Antibody Fv variants against a bacterial desulfoferrodoxin ferrous iron-binding domain-containing protein

Target sequence: MEPQVEPKEKHIPVIEKLEDNKVIVKVGAVEHPMTEEHFIEWIELYKSGELVKHVDLKPSDKPEATFEVEFESLDDLMAKEHCNLHGTWQSDKEEMVV

Starting Fv, numbered sequentially along each chain: VH: QVQLQESGPGLVKPSETLSLTCTVSGGSISNGDYVWGWIRQPPGKGLEWIGSIYGSGYTYYNPSLKSRVTISVDTSKNQFSLKMNSMTAADTAVYYCARADQLRVGGTVTEEFAAFAYWGQGTLVTVSS VL: QSALTQPPSVSGAPGQRVAISCTGSSANIGAGAFVHWYQQLPRTAPKLLIYGNSNRPSGVPDRFSGSQSGTSASLVITGLQPEDEADYFCQSFDSSSNQGVFGTGTKVTVL

Computed backbone of the complex, before any changes:
């Protein structure tokens, strides 16, 4: 499949607090497709600039993941995701990181 | 039925690099369900996690070992490998490869440090001149 | 925390109950990280015995049970059998150092 422009609201990961020490990362504000041909391959969580969590996803999964992580503020967290067709995106940027 | 088998040299000289390979049968190493780990056990002592790798190639390592450890996958051979530089006598141990399963709740992957349900039989690596 | 603390040994007669503690901190067990338990018979690889605090894999007898409270976990063996003589290790995740951690290990002796 050729590179295409995707709406960024389907790619920019969104971090939400679930509980003390637990967050969910959703990809994105509008749910990204999860098909064999086009899906989110992984989600990563950074804390204060350091990569601390990683999960792999399959097309049968929802484009999201929960993480147990110690944090003081959601502002200390950043998430990345990788789409098999559209590259890497992160929660604090409006454009693909690659 | 998944089976893991460690292979590599049983003797390594001080300052040299250890290379071990884990061959996986009965399942695909690139399956997003699984995490692949290396664990070691010095003779008569406890278990130490070295590091883990996802089928995607993402790795994470024990911080005390990170500067000298590299874990990689070869999906075409259904293998993952351990390289550990600058070996010393303190690195003499049985080295195990193992598989852990990612946890899912209601179709959502939940990141937890998962249990290693499948282990290889282990291989003794002795560091000696 | 580079290791979870376990008693070095516990012992019991056949048929008795033994308990093995696994003591962590607010950065691992106390933060809600799961605790797993492994049995290691002499000269063999570890075998998963309990996962996710209290779940038994298929083939593990129900005389093995796990629990977690606060910053600690416990493995209980009831109806102790001679074949239970082994080393037992707990495992969890430490979020402050971002690493998997094993317990120091407990030898169970059957008298």
């Amino acid at each position: 499949m050729e590179p295409q422009v995707e709406p960024k609201e389907k790619h920019i990961p969104v971090i939400e607090k679930l509980e003390d020490n637990k967050v969910i990362v959703k990809v994105g504000a509008v749910e990204h497709p999860m098909t064999e041909e086009h899906f989110i391959e992984w989600i990563e969580l950074y804390k204060s600039g350091e990569l601390v969590k990683h999960v792999d996803l399959k097309p049968s999964d929802k484009p999201e993941a929960t993480f147990e992580v110690e944090f003081e503020s959601l502002d200390d967290l950043m998430a990345k995701e990788h789409c098999n067709l559209h590259g890497t995106w992160q929660s604090d940027k409006e454009e693909m990181v690659v | 039925q998944v089976q893991l088998q460690e292979s590599g040299p049983g003797l390594v000289k001080p300052s040299e690099t250890l290379s071990l390979t884990c061959t996986v049968s009965g399942g695909s190493i690139s399956n997003g369900d699984y995490v692949w780990g290396w664990i070691r056990q010095p003779p008569g002592k406890g278990l130490e996690w070295i590091g883990s790798i996802y089928g995607s190639g993402y790795t994470y390592y024990n911080p005390s070992l990170k500067s000298r450890v590299t874990i990689s996958v070869d999906t075409s051979k259904n293998q993952f490998s351990l390289k550990m530089n600058s070996m010393t006598a303190a690195d003499t141990a049985v080295y195990y490869c193992a598989r852990a399963d990612q946890l899912r709740v209601g179709g959502t992957v939940t990141e937890e440090f998962a249990a290693f349900a499948y282990w290889g039989q282990g291989t003794l690596v002795t560091v000696s001149s | 925390q580079s290791a979870l603390t376990q008693p070095p040994s516990v012992s019991g007669a056949p048929g008795q109950r033994v308990a093995i503690s696994c003591t962590g901190s607010s950065a691992n067990i106390g933060a809600g990280a799961f605790v797993h338990w492994y049995q290691q018979l002499p000269r063999t690889a570890p075998k998963l015995l309990i996962y996710g605090n209290s779940n038994r894999p298929s083939g593990v007898p129900d005389r093995f049970s796990g629990s977690q409270s606060g910053t600690s976990a416990s493995l209980v063996i009831t109806g102790l059998q001679p074949e239970d003589e082994a080393d037992y290790f707990c495992q969890s995740f430490d979020s402050s150092s971002n690493q998997g951690v094993f317990g120091t290990g407990t030898k169970v002796t059957v008298l």

Nothing here was measured, and all structures and outcomes are computed predictions.

Variant 1. The mutation is VH glycine 107 to serine, in CDR-H3, where the glycine makes a backbone-to-backbone hydrogen bond with target Lys62. With this mutation, predicted binding improves. Serine keeps the bond and packs against target Asp61, though VH Gly106 loses its own bond to Lys62. A small side chain may add contact while steadying a flexible loop. This variant becomes the parent for further mutations.

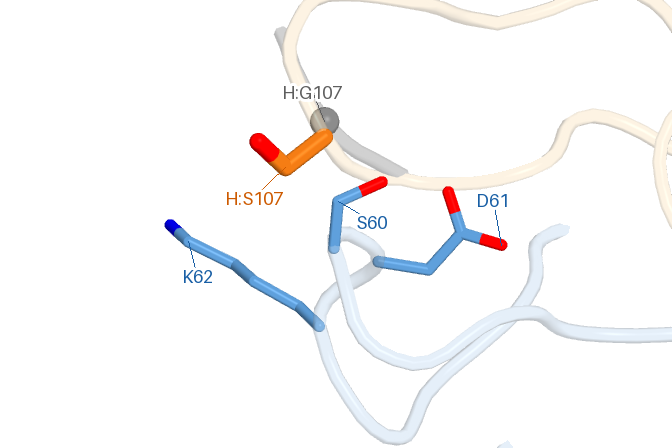
VH glycine 107 to serine, with the old residue in gray, the new in orange, and target Ser60, Asp61 and Lys62 in blue. These views use one predicted model apiece and draw its polar contacts as dashes; the description keeps to bonds found in a majority of the models.

Variant 2. VH glycine 55, which only grazes target Asp56 from CDR-H2, goes to tyrosine. The variant is predicted to bind more weakly than the parent. The ring finds no lasting partner, and VH Ser56 loses its backbone hydrogen bond to Asp56. Glycine probably allows a loop shape that a bulky residue disturbs. The parent is retained.

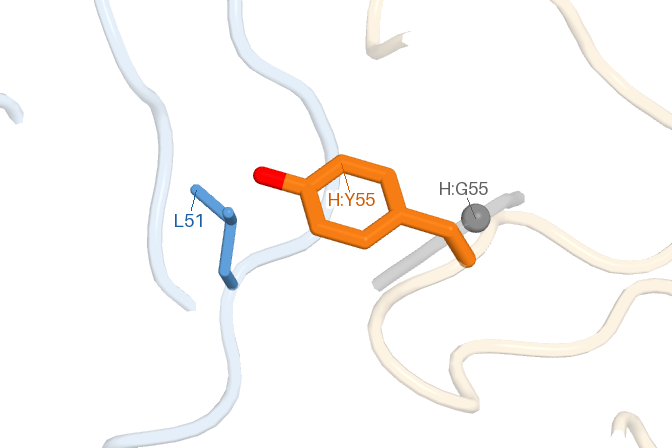
VH glycine 55 to tyrosine near target Leu51, with the parent laid onto the new pose.

Variant 3. VH threonine 110 to alanine is paired with VL alanine 33 to tyrosine. The threonine hydrogen-bonds to target Thr66, while the alanine, in CDR-L1, has no consistent contact. Binding-wise, the variant is predicted to be improved. VH Ala110 now just brushes Thr66, and VL Tyr33 lightly touches target Lys53 and Glu68. The longer reach of tyrosine may outweigh the lost bond, but neither mutation is tested alone. Both are carried forward.

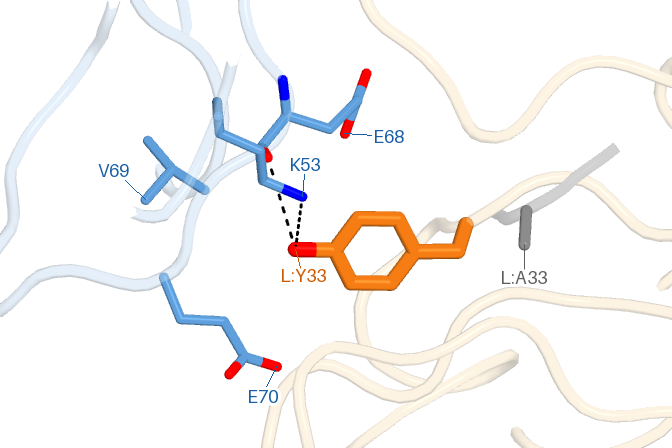
VL alanine 33 to tyrosine, with target Lys53, Glu68, Val69 and Glu70.

Variant 4. The mutations are VH tyrosine 54 to phenylalanine and VL alanine 31 to phenylalanine. The tyrosine packs on target His54 and Asp56 and hydrogen-bonds to the His54 backbone; the alanine skims target Glu68 and Glu70. For this pair, modelled binding improves. VH Phe54 keeps the packing without the bond, and VL Phe31 lies against target Asn21, Glu68, Val69 and Glu70. VH Glu111 gains a hydrogen bond to the Glu68 backbone, although VH Glu112 comes close to that residue's like charge. The broader VL contact is a plausible cause, but the two effects cannot be separated. This is the new parent.

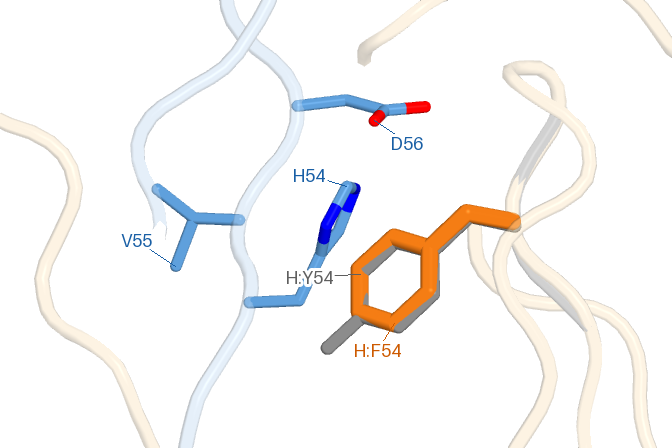
VH tyrosine 54 to phenylalanine, with target His54, Val55 and Asp56.

Variant 5. VH glutamate 111 goes to arginine. The glutamate packs on target Lys53, Val55 and Phe67, forms a salt bridge with Lys53, and hydrogen-bonds to the backbone at Thr66 and Glu68. The variant is expected to bind far more weakly than the parent, and no reliable pose emerges. Reversing the charge beside Lys53 probably turns attraction into repulsion at a closely fitted site. The parent stays.

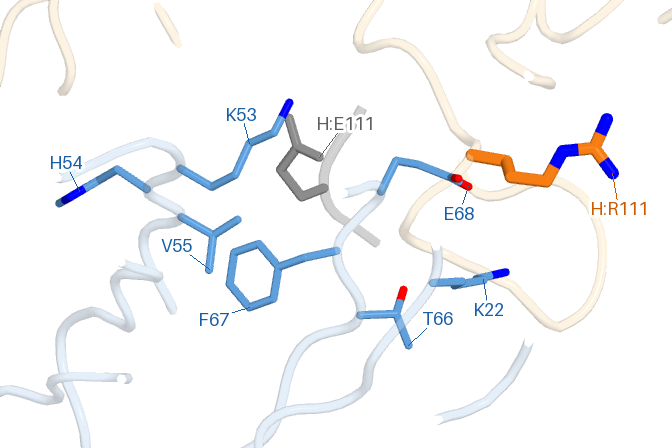
VH glutamate 111 to arginine, overlaid on the parent's pose, with target Lys53, Val55, Thr66, Phe67 and Glu68.

Variant 6. VH phenylalanine 54 to histidine comes with VH serine 107 to lysine. The ring rests on target His54 and Asp56, and the serine shares a backbone hydrogen bond with target Lys62. In predicted binding, the variant is severely impaired. Its placement on the target is uncertain. Histidine may be too polar for the packing site, or lysine too long and too close in charge to Lys62. Neither is kept.

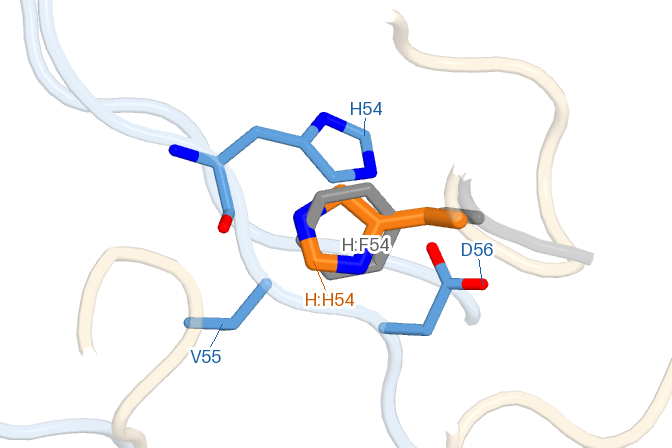
VH phenylalanine 54 to histidine, overlaid on the parent's pose, with target His54, Val55 and Asp56.

Variant 7. The mutations are VH serine 56 to threonine and VL phenylalanine 31 to proline. The serine hydrogen-bonds to target His54 and Asp56, reaching the latter through its backbone too, and the phenylalanine covers target Asn21 and Glu68 to Glu70. Here, predicted binding suffers greatly. No dependable complex is found. Threonine's extra methyl could crowd the hydrogen bonds, while proline removes the aromatic surface and constrains CDR-L1. The parent is unchanged.

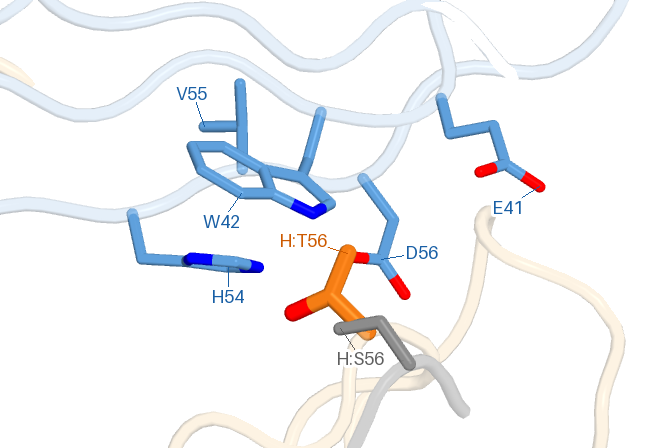
VH serine 56 to threonine, overlaid on the parent's pose, with target Trp42, His54 and Asp56.

Variant 8. VH threonine 108, which packs against and hydrogen-bonds to target Glu64, goes to arginine. The variant is predicted to show much weaker binding than the parent. It has no convincing pose, even though arginine could in principle pair with the glutamate. A short, branched residue likely fits better where CDR-H3 runs along the target strand. Threonine stays.

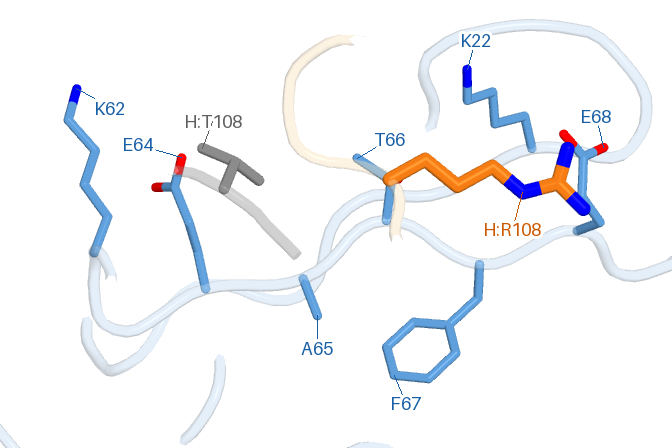
VH threonine 108 to arginine, overlaid on the parent's pose, with target Lys62, Glu64, Ala65 and Thr66.

Variant 9. VH serine 56 to lysine is combined with VH serine 107 to tryptophan. The first serine bonds to target His54 and Asp56, the second to the backbone of target Lys62. Binding-wise, the variant is computed to be heavily impaired. The Fv shifts on the target, and neither new residue holds a contact. One or both sites probably lack room for a large side chain. Both serines remain.

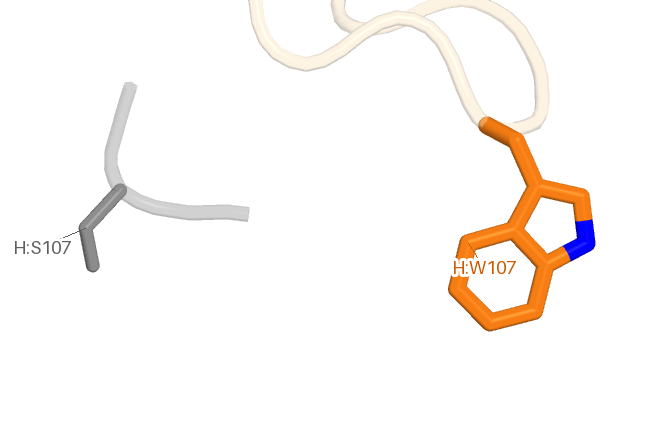
VH serine 107 to tryptophan, with the parent laid onto the new pose and no target residue near enough to draw.

Variant 10. The mutations are VH arginine 104 to leucine and VL glycine 32 to lysine. The arginine forms a salt bridge with target Asp61 while sitting near the like-charged target Lys58; the glycine has only slight contact with target Glu68. With these changes, modelled binding suffers badly. The pose cannot be assigned with confidence. Leucine cannot make the salt bridge, and lysine may distort CDR-L1 despite the acidic residue nearby. The parent stands.

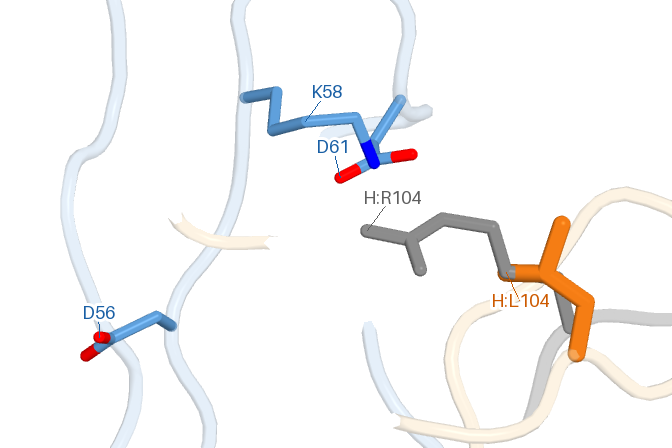
VH arginine 104 to leucine, with target Asp56, Lys58 and Asp61.

Variant 11. VH glutamate 111 to phenylalanine accompanies VL phenylalanine 31 to leucine. The glutamate pairs with target Lys53 and lies on Val55 and Phe67, while the ring packs around target Glu68 to Glu70 and Asn21. The variant is expected to show far weaker binding than the parent. No trustworthy pose is obtained. As in variant 5, the acid facing Lys53 is gone, and hydrophobic bulk may be no substitute, though the leucine could also contribute. Both mutations are dropped.

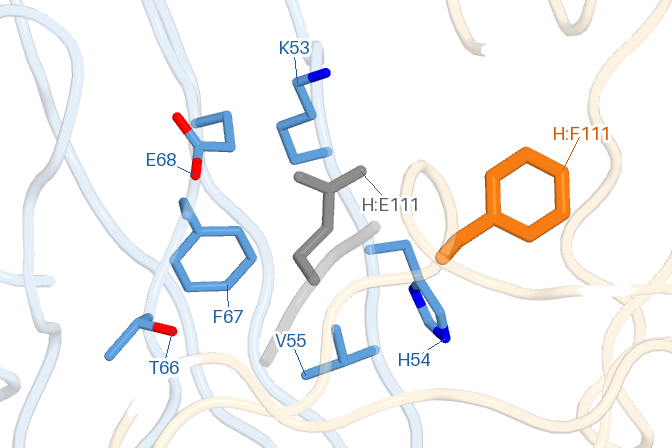
VH glutamate 111 to phenylalanine, overlaid on the parent's pose, with target Lys53, Val55 and Phe67.

Variant 12. The mutations are VH tyrosine 58 to tryptophan and VH arginine 104 to leucine. The tyrosine packs on target Leu51 and His54, and the arginine pairs with target Asp61. As modelled, binding is greatly impaired. The Fv has no well-defined placement. Losing the salt bridge, as in variant 10, might be enough to explain this, so little can be concluded about tryptophan. The parent is kept.

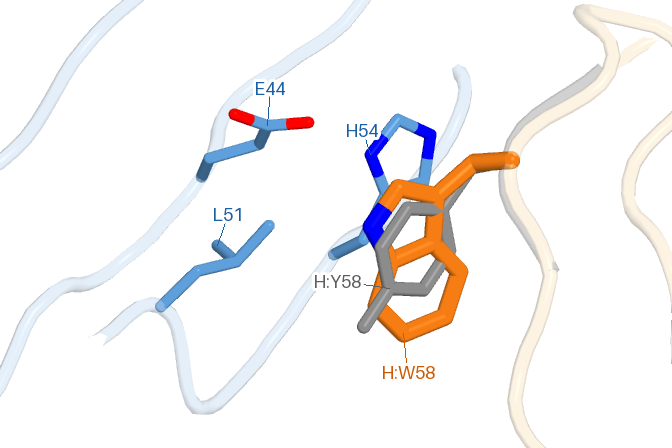
VH tyrosine 58 to tryptophan, overlaid on the parent's pose, with target Glu44, Leu51 and His54.

Variant 13. VH phenylalanine 54 to tryptophan comes with VL tyrosine 33 to phenylalanine. The phenylalanine lies on target His54 and Asp56; in the current parent, the tyrosine hydrogen-bonds to target Lys53 and packs on Glu68. For this combination, predicted binding is essentially unaffected. Both new rings keep the packing, while the bond to Lys53 and the bond from VH Glu111 to the Glu68 backbone disappear. Aromatic contact seems to matter more than these bonds, unless the mutations offset each other. The parent is not replaced.

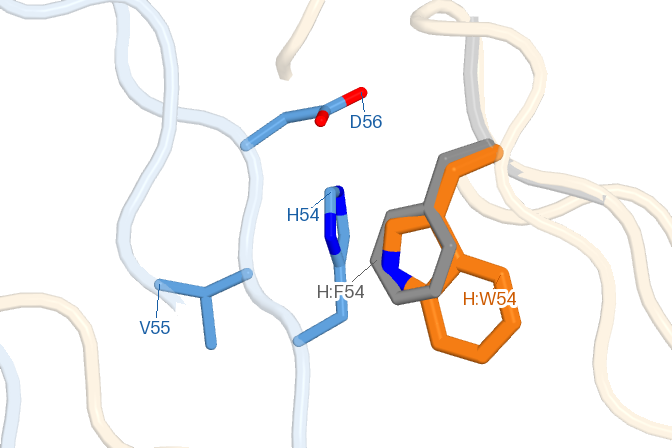
VH phenylalanine 54 to tryptophan, with target His54, Val55 and Asp56.

Variant 14. VH phenylalanine 54, packed on target His54 and Asp56, goes to histidine, and VH serine 107, bonded to the target Lys62 backbone, goes to glutamine. The variant is predicted to bind much more weakly than the parent. Its pose is unresolved. Glutamine is neutral, so charge at VH 107 cannot explain both this result and variant 6. The shared histidine or a longer side chain at 107 could. The parent carries on.

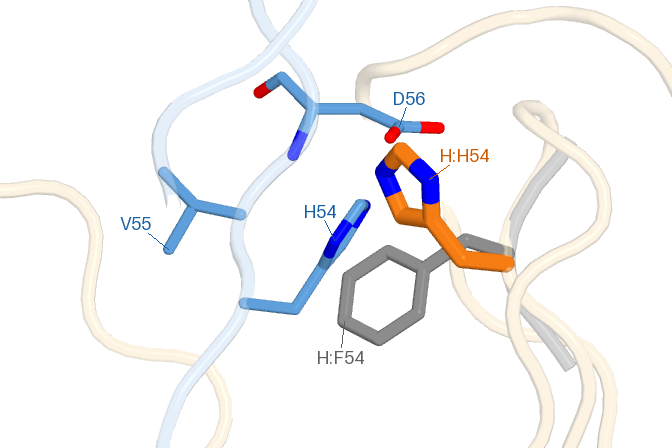
VH phenylalanine 54 to histidine, overlaid on the parent's pose, with target His54, Val55 and Asp56.

Variant 15. VH arginine 104, the partner of target Asp61 and a neighbour of target Lys58, goes to proline. Binding-wise, the variant is predicted to be severely impaired. No credible pose results. This single mutation shows that the position matters, although proline may both remove the salt bridge and bend CDR-H3. Arginine is retained.

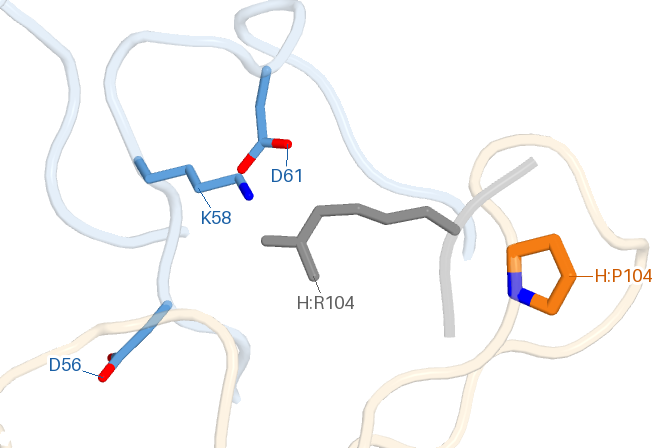
VH arginine 104 to proline, overlaid on the parent's pose, with target Asp56, Lys58 and Asp61.

Variant 16. The mutations are VH glycine 55 to methionine and VH serine 56 to tyrosine. Both old residues now hydrogen-bond through their backbones to target Asp56, and the serine side chain bonds to target His54 and Asp56. With this pair, computed binding suffers sharply. The complex is poorly defined. In keeping with variants 2, 7 and 9, added bulk probably disrupts this close approach of CDR-H2. The parent stays.

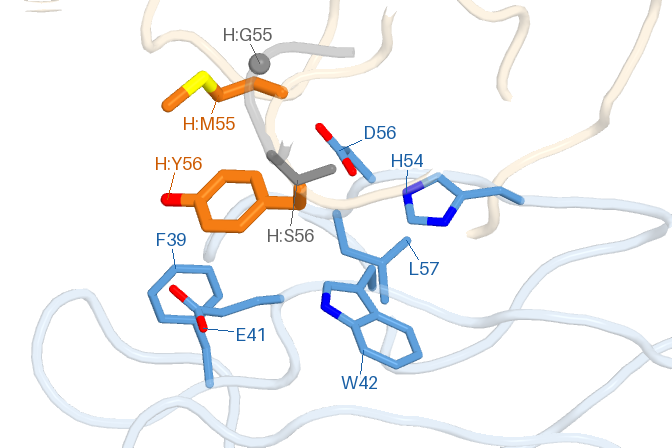
VH glycine 55 to methionine and serine 56 to tyrosine, overlaid on the parent's pose, with target Trp42, His54, Asp56 and Leu57.

Variant 17. VH arginine 104 to serine is paired with VL phenylalanine 31 to leucine. The arginine bridges to target Asp61, and the ring contacts target Asn21 and Glu68 to Glu70. The variant is expected to show far weaker binding than the parent. It yields no reliable pose. Serine lacks the charge and reach for the salt bridge, and leucine offers less flat surface; either may be responsible. Neither is adopted.

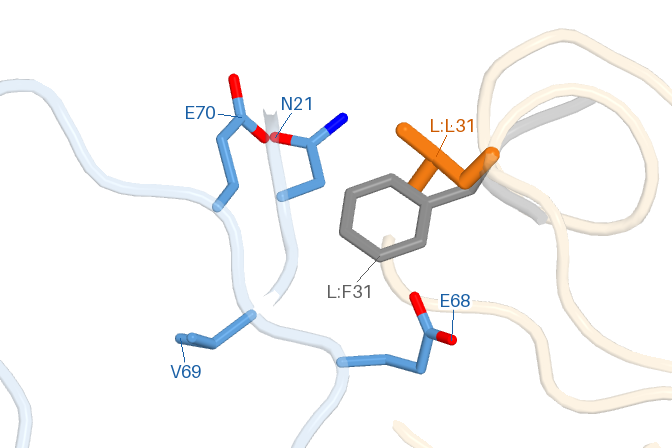
VL phenylalanine 31 to leucine, overlaid on the parent's pose, with target Asn21, Glu68, Val69 and Glu70.

The best design overall is variant 4, carrying VH Phe54, Ser107 and Ala110 with VL Phe31 and Tyr33. Its interface is confidently modelled, and its predicted binding is far better than that of the starting Fv.

Final Fv: VH: QVQLQESGPGLVKPSETLSLTCTVSGGSISNGDYVWGWIRQPPGKGLEWIGSIFGSGYTYYNPSLKSRVTISVDTSKNQFSLKMNSMTAADTAVYYCARADQLRVGSTVAEEFAAFAYWGQGTLVTVSS VL: QSALTQPPSVSGAPGQRVAISCTGSSANIGFGYFVHWYQQLPRTAPKLLIYGNSNRPSGVPDRFSGSQSGTSASLVITGLQPEDEADYFCQSFDSSSNQGVFGTGTKVTVL

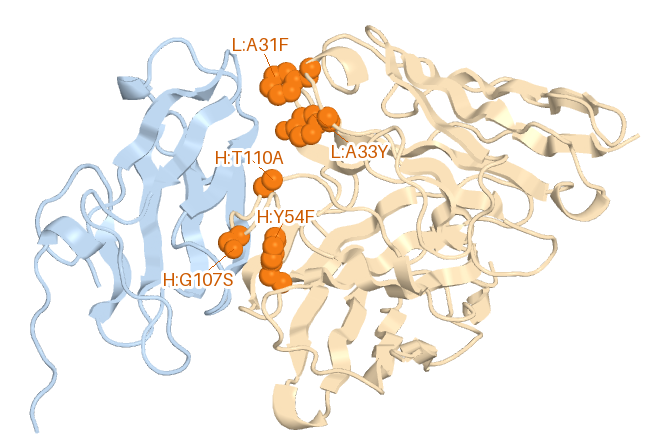
The whole final complex, with the target in pale blue, the Fv in pale orange and side chains that differ from the start as orange spheres.

The predictions favor a CDR-H3 that follows the target's Lys62 to Glu68 stretch through backbone hydrogen bonds, with a small serine at VH 107, threonine at 108 against target Glu64, and valine at 109 on target Val55 and Leu57. They also favor complementary charges: VH Glu111 for target Lys53 and VH Arg104 for target Asp61. VH Asp33 pairs with target Lys58 and VH Gln102 bonds to the target Asp56 backbone, though neither is varied.

Around target His54 and Asp56, the preference is for compact VH Gly55 and Ser56 between aromatic rings at VH 54 and 58. Aromatics at VL 31 and 33 extend the contact over target Asn21 and Glu68 to Glu70. The hydroxyls at VH 54, VH 110 and VL 33 appear dispensable in the combinations tried.

The predictions argue against replacing VH Arg104 or Glu111, enlarging VH 55 or 108, and placing bulky residues at VH 56 or 107. Histidine at VH 54 and non-aromatic replacements for VL Phe31 also look unfavorable, but the evidence for these, as for VH 56 and 107, comes only from paired mutations.